# Minibinder interface with a Paenibacillus CpsD/CapB family tyrosine-protein kinase

Target sequence: MSILGRKESSATKADAGKYLITAANPDSALAEQYRTVRNRIRTALGEAGSIRFVVSSPLPGEGKTTSALNLAVSFAGSGGKVLLIDTHFRRPGLAALLDAKSWPGLTDGLTGNGKLNELVQETGLERIDVLAAGSPLPGTGDLLNHPDLAEFLEWAAEAYPVVIIDAPAVLDSSAAVMLAGRCDGCVLVLHEGRTGVQKVQEAKRVLELGKARLIGAVLNRSK

Starting binder: QKYSLKEYENALNGTKAVEIDEKLQRKLQKELDKFLKYLKKFRKRRKEIKERGEEFSEEDNKLWEEKAKKEKEFKKKLEEIEKASQ

Predicted structure:
């Protein structure tokens, strides 16, 4: 088969996302584990209308970005479009893992440099789009309070059956709690050996005080 | 310090957790990272073709044939890792 006869999109599309194991081998044990997470979220929230949720963890380094990606793949596999949003402004990486541009994105739109809905990017994964964290900014602490974000999330709910927000750790900043309170809830990602039950309890309490519903949990562990 | 699945779930006031095989996930991620590093040259060339309106050269054809072979090797490696984990 001549490469000159290939579709332009297959030759020029980003490749990174299609090699995620849950996309490359949907029959794998790992893909099935993430389908179980998806099914529990759907049971908690139902199939009607859009669902919007935050993926976070009690502490940094517990695998939340990987979990958000694989969960997005699982939801896309059930047939609906998924929007992934990266709110990790200090250490963004979600767009790069999907071979999408890291900017412009959320910081750019919230500082007046574009409309957020127009900064959404297609990825190399069918039915998965991403809003990158955006250009680096000093001092992003109050950025998520911008009214344009709330407006964007309402638009996203109409445009996407599933919206997944990759957020900083609950005990590291207020971002996850604030975002989850505006959404249908939060999925907490835990890591055996890094996350003590006291920190899990503390994170649960912080979510409750912010009126953020806990709709699922993932435990990363070695057997 | 290790905690049981039930202890984590009790800390979440009974919210059930789904266990993810972290060792398998980590091994697969390492192979993906290696493959993504290999793909960097294709990302750069794809961007150039798109931005400059260039056509696929004979060198591009050979490069993409190499990519296809490496992709098959990568998929086979993933299958081997999954088999070894069971």
């Amino acid at each position: 088969m001549s490469i000159l006869g290939r579709k332009e999109s297959s030759a020029t599309k980003a490749d990174a996302g299609k090699y995620l194991i849950t996309a490359a081998n949907p029959d794998s044990a790992l893909a099935e584990q993430y389908r179980t997470v998806r099914n529990r979220i759907r049971t908690a929230l139902g199939e009607a209308g859009s669902i919007r949720f935050v993926v976070s963890s009690p502490l940094p380094g517990e695998g939340k970005t990987t979990s958000a990606l694989n969960l997005a793949v699982s939801f896309a596999g059930s047939g609906g479009k998924v929007l992934l949003i990266d709110t990790h402004f200090r250490r963004p990486g979600l767009a790069a893992l999907l071979d999408a541009k890291s900017w412009p994105g959320l910081t750019d739109g919230l500082t007046g440099n574009g409309k957020l809905n127009e900064l959404v990017q297609e990825t190399g994964l069918e039915r998965i789009d991403v809003l990158a964290a955006g250009s680096p900014l000093p001092g992003t602490g109050d950025l998520l309070n911008h009214p344009d974000l709330a407006e964007f999330l309402e638009w996203a709910a109409e445009a996407y059956p599933v919206v997944i927000i990759d957020a900083p750790a609950v005990l590291d900043s207020s971002a996850a709690v604030m975002l989850a309170g505006r959404c249908d809830g939060c999925v907490l990602v835990l890591h055996e050996g890094r996350t003590g039950v006291q920190k899990v309890q503390e994170a649960k309490r912080v979510l409750e005080l912010g009126k953020a519903r806990l709709i699922g949990a993932v435990l990363n562990r070695s057997k | 310090q290790k905690y049981s699945l039930k202890e984590y779930e009790n800390a979440l006031n009974g919210t059930k957790a789904v266990e993810i095989d972290e060792k398998l996930q980590r091994k697969l991620q390492k192979e993906l990272d290696k493959f993504l590093k290999y793909l960097k040259k294709f990302r750069k060339r794809r961007k150039e073709i798109k931005e400059r309106g260039e056509e696929f050269s004979e060198e591009d054809n050979k490069l993409w044939e190499e990519k296809a072979k490496k992709e098959k090797e990568f998929k086979k490696k993933l299958e081997e890792i999954e088999k070894a984990s069971q």

All structures and binding outcomes below were predicted by computation, and none was measured.

## The first helix and the strand

The first mutant carried L5V, at a leucine in the binder's first helix that only grazed target L219 and R221. The change was predicted to be harmless, and the starting design remained the baseline. Valine packed on L219, but this peripheral position apparently contributed little with either residue.

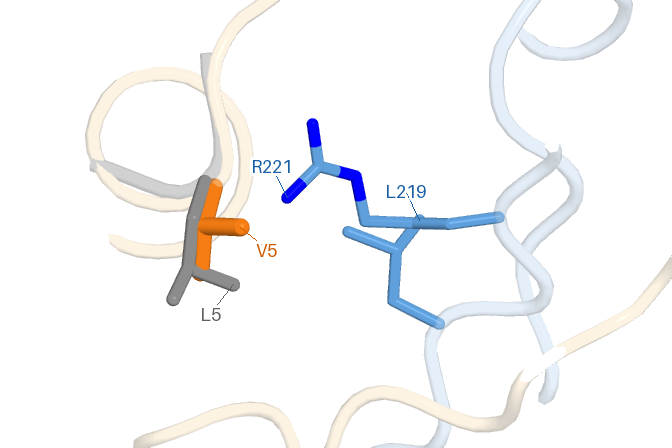
L5V beside target L219 and R221, with the old side chain gray, the new one orange and target residues blue. The close-ups each come from a single predicted structure, whose polar contacts are dashed; some don't hold up in repeat predictions, and the text doesn't count them.

L5I came with I20A, in the binder's strand, where I20 packed against target Q33, Y34 and V218. Predicted affinity decreased. I5 touched L219, while A20 kept the backbone hydrogen bonds to L219 and R221 but lost the side-chain packing. That loss was the likelier cause, though neither change was tested alone.

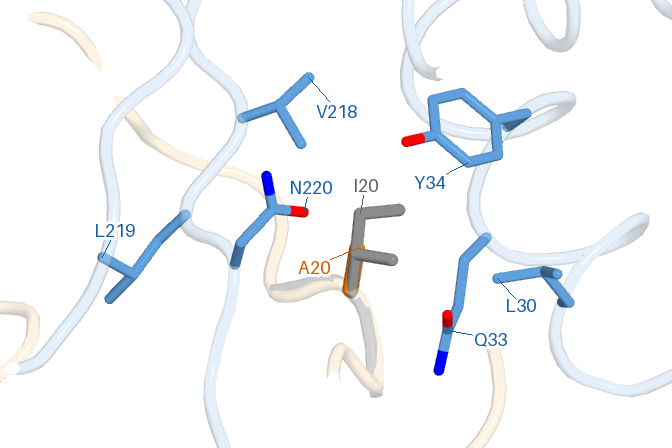
I20A among target Q33, Y34 and V218.

A17W altered a loop residue resting on target A217, and R43H replaced a second-helix arginine salt-bridged to target D99. The pair gave a predicted loss. Tryptophan added contact with L219, and histidine made only a hydrogen bond to D99. The missing charge or the added bulk could have been responsible.

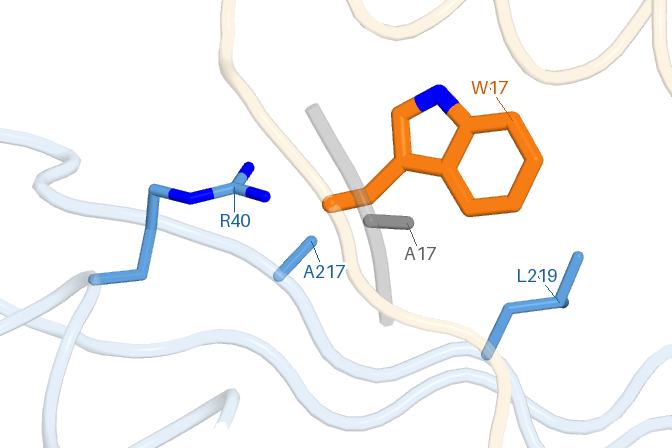
A17W near target R40, A217 and L219.

Y8L was combined with L39F. Binder Y8 lay against target L190, T195, V197, V200 and L219 and hydrogen-bonded to the T195 backbone, while L39, in the second helix, touched target Y19. This mutant was predicted to be harmful. Leucine gave up T195 and V197, and F39 found no stable contact. Tyrosine probably suited the patch by offering both a broad ring and a hydroxyl, but L39F may have shared the blame.

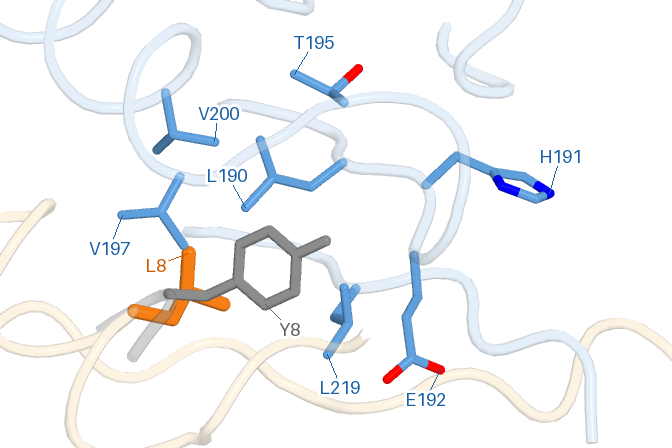
Y8L with target L190, T195, V197, V200 and L219.

## The edges of the interface

F74I changed a third-helix residue of the binder that just brushed target Y19. Predicted affinity was essentially unchanged, and the baseline stayed. Isoleucine had no lasting target contact, suggesting that the phenylalanine had added little.

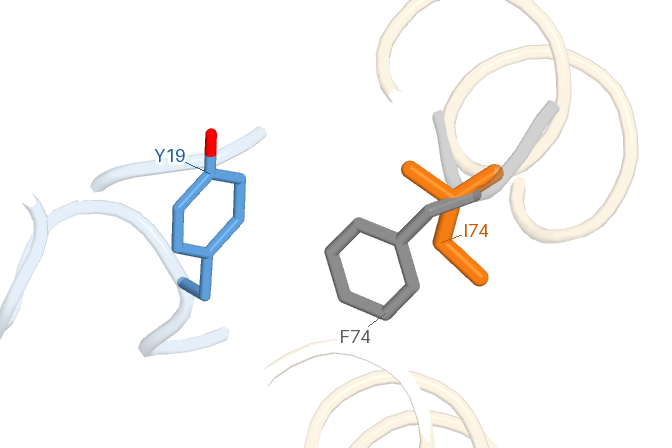
F74I beside target Y19.

Near the binder's N-terminus, K2R replaced a lysine lying against target E192. It was predicted to be neutral and was not kept. Arginine formed a salt bridge with E192, but such pairs often earn little at a flexible, exposed end.

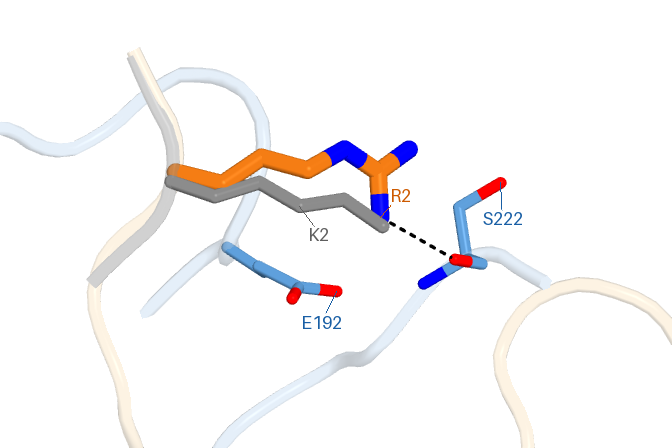
K2R with target E192 and S222.

F74Y and E82D both fell in the binder's third helix, where F74 skimmed target Y19 and E82 touched target S28. Predicted affinity increased, and this mutant became the baseline. Y74 packed on Y19 and hydrogen-bonded to its backbone; D82 kept S28 and gained a hydrogen bond to the A29 backbone. Either new polar contact, or both, might explain the gain.

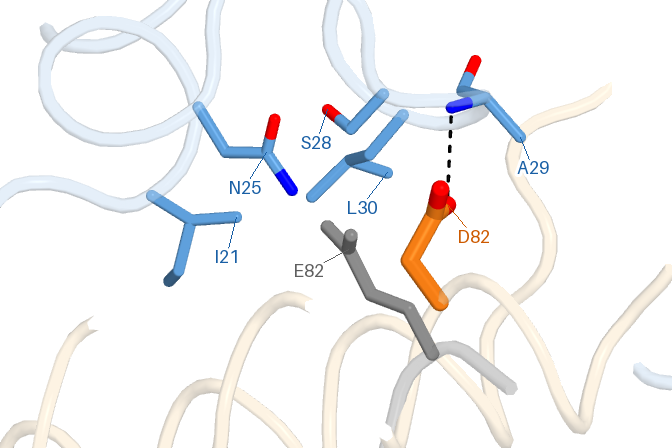
E82D near target S28 and A29.

## Around the first helix and the ends of the strand

Y3T and L12T replaced binder residues that packed, respectively, on target G196 and V197 and on target V200 and L214. The result was a predicted loss. T3 retained only V197, and T12 only L214. The smaller, polar threonines probably covered this nonpolar surface less well.

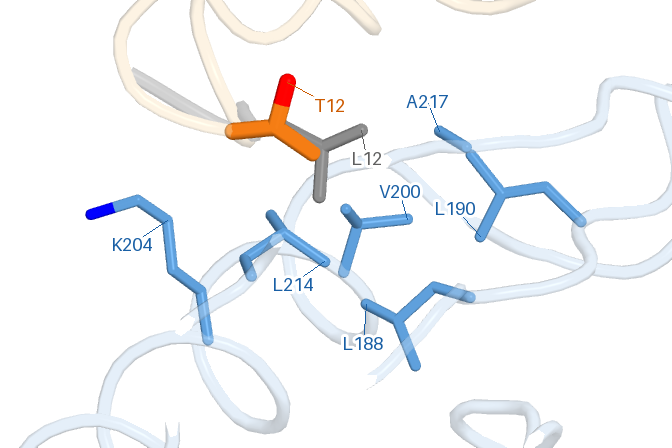
L12T near target V200 and L214.

The next mutant combined A11S and E22P. Binder A11 sat against target V197, V200 and Q201. E22, just past the strand, packed on target H191, N220 and R221, with hydrogen bonds to the R221 backbone and to S222. Predicted affinity fell sharply. Serine kept the alanine's contacts, whereas proline lost those hydrogen bonds and the packing on H191 and N220, lying instead along R221, S222 and K223. Proline has no backbone NH to donate, making it the likelier culprit, although it was not isolated.

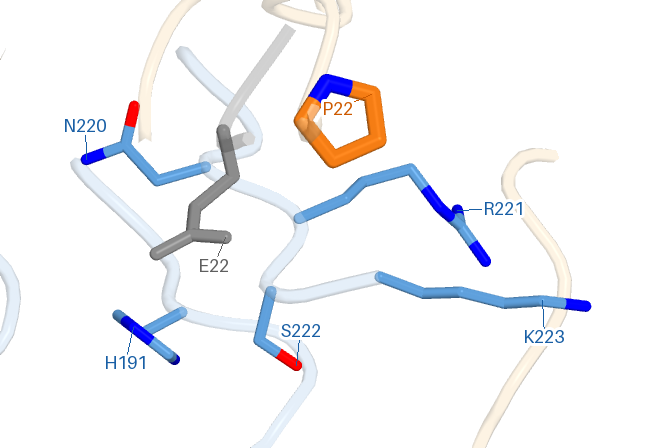
E22P with target H191, N220, R221, S222 and K223.

N13K changed the binder residue just after the first helix, which hydrogen-bonded to target E208. It was predicted to be helpful and joined F74Y and E82D in the baseline. Lysine formed a salt bridge with E208 and packed along target K204. Its charge and longer reach plausibly supplied the gain.

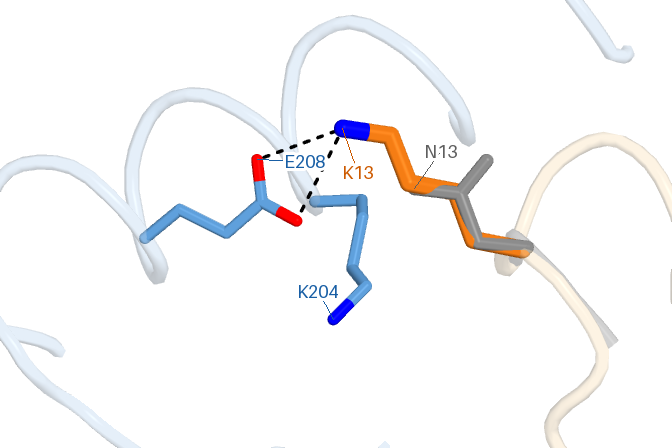
N13K with target K204 and E208.

L12I was paired with K16P. Binder L12 packed on target V200 and L214, and the loop residue K16 only lightly met R40 and A217. Predicted affinity decreased. I12 traded V200 for K204, proline remained marginal, and the salt bridge from binder K13 to E208 disappeared. Altered packing or a stiffened loop could account for this.

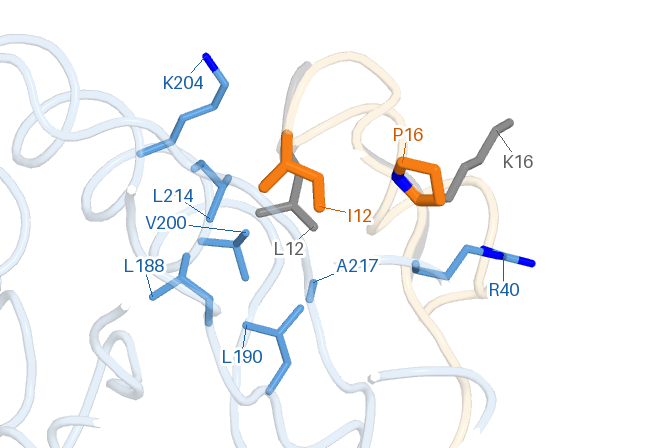
L12I and K16P near target R40, V200, K204, L214 and A217.

L12I appeared again, now with L5K at the binder position grazing target L219 and R221. This combination was predicted to be harmful. K5 packed on L219, and I12 held L214 but not V200. Every replacement of L12 had lost V200, suggesting that β-branched side chains fitted poorly there, though each had come with another change.

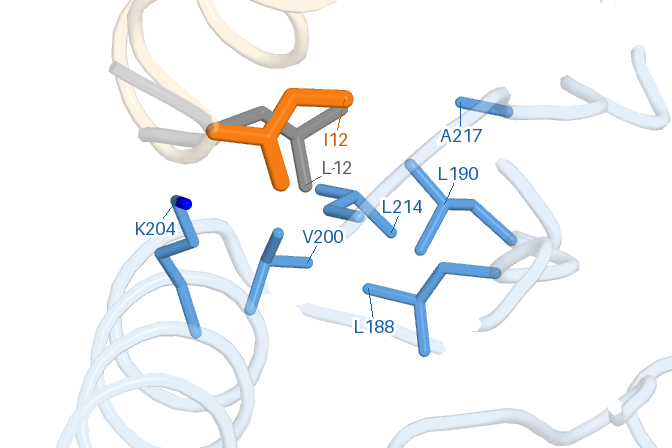
L12I near target V200, K204 and L214.

## The long helices and the adjoining strand

R43Y replaced the binder arginine that packed on and salt-bridged to target D99. A predicted loss followed. Tyrosine instead packed on and hydrogen-bonded to target D15, and the salt bridges from binder R46 to D99 and from binder K13 to E208 also vanished. Together with the R43H mutant, this suggested that D99 favored a positively charged partner.

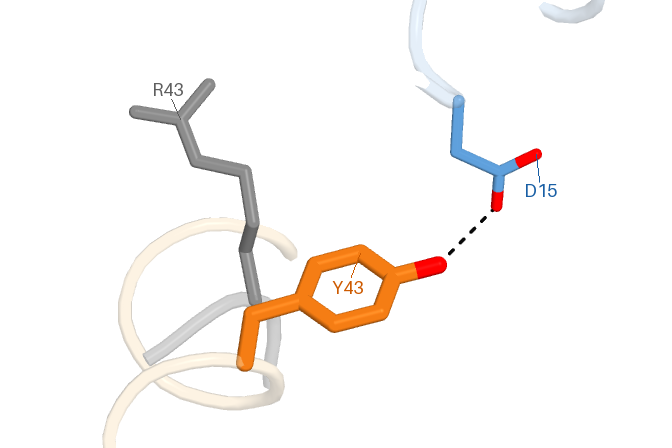
R43Y near target D15, with the old binder overlaid on the new pose.

One turn along the binder's helix, R46L replaced an arginine that bridged to target D99 and packed on target A11, T12 and K13. Predicted affinity dropped. Leucine touched only target E8, and probably lacked the charge and length needed to maintain the old contacts.

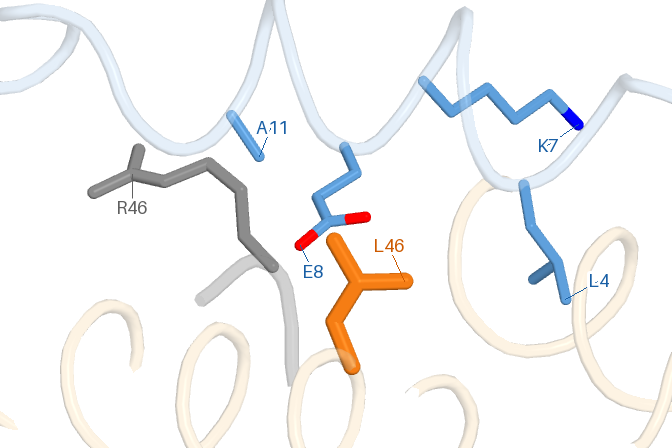
R46L near target L4, K7, E8 and A11.

I20F and D21Q changed adjacent residues in the binder's strand. I20 packed on target Q33, Y34, V218 and N220 and paired with the L219 and R221 backbone; the D21 backbone hydrogen-bonded to Q33. The predicted loss was large. The mutant could not be placed reliably on the target, so no new contacts could explain it. A ring too bulky for the isoleucine's site was one possibility, but D21Q could not be excluded.

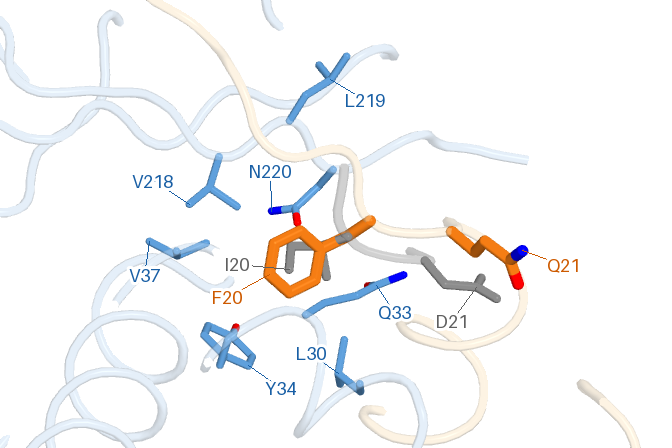
I20F and D21Q near target Q33, Y34, V218, L219 and N220.

In the binder's third helix, K67Y replaced a lysine salt-bridged to target D15. This single change caused a large decrease in predicted affinity. Tyrosine packed on target A11 instead, and binder L39 lost target Y19. Removing the positive charge may have mattered especially because binder E71 lay close to the likewise negative D15.

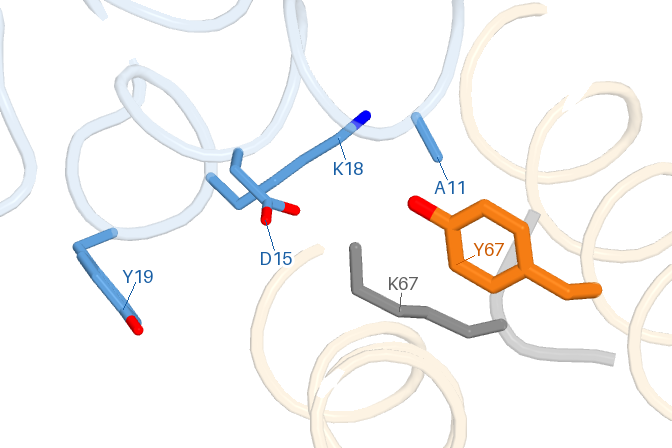
K67Y with target A11, D15, K18 and Y19.

## The whole interface

The best design carried N13K, F74Y and E82D. Its predicted affinity was far above that of the starting binder, and its interface was modelled with confidence.

Final binder: QKYSLKEYENALKGTKAVEIDEKLQRKLQKELDKFLKYLKKFRKRRKEIKERGEEFSEEDNKLWEEKAKKEKEYKKKLEEIDKASQ

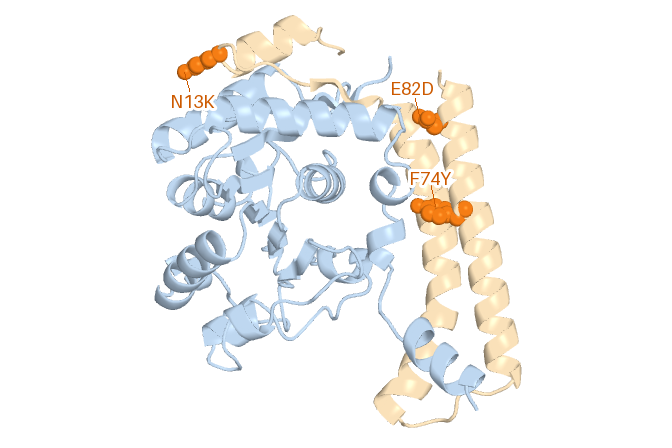
The final complex, with the target pale blue, the binder pale orange and the side chains that differ from the start as orange spheres.

The predictions favored an intact binder strand, with the backbone of V18, I20 and E22 paired to target A217, L219 and R221. They favored a medium-sized aliphatic side chain at binder position 20, and tyrosine at 8 and leucine at 12 for the nonpolar patch around target V200. Proline at 22, alanine or phenylalanine at 20, and β-branched residues at 12 looked worth avoiding, although all were judged in combination with other changes.

The clearest single-change evidence concerned charge. The predictions favored long, positive binder side chains facing the target's acidic residues: K13 for E208, R43 and R46 for D99, and K67 for D15. Leucine or tyrosine in place of the last three was disfavored. Y74 and D82, hydrogen-bonded to the target backbone at Y19 and A29, were favored as a pair, while conservative changes at binder positions 2 and 5 made little predicted difference.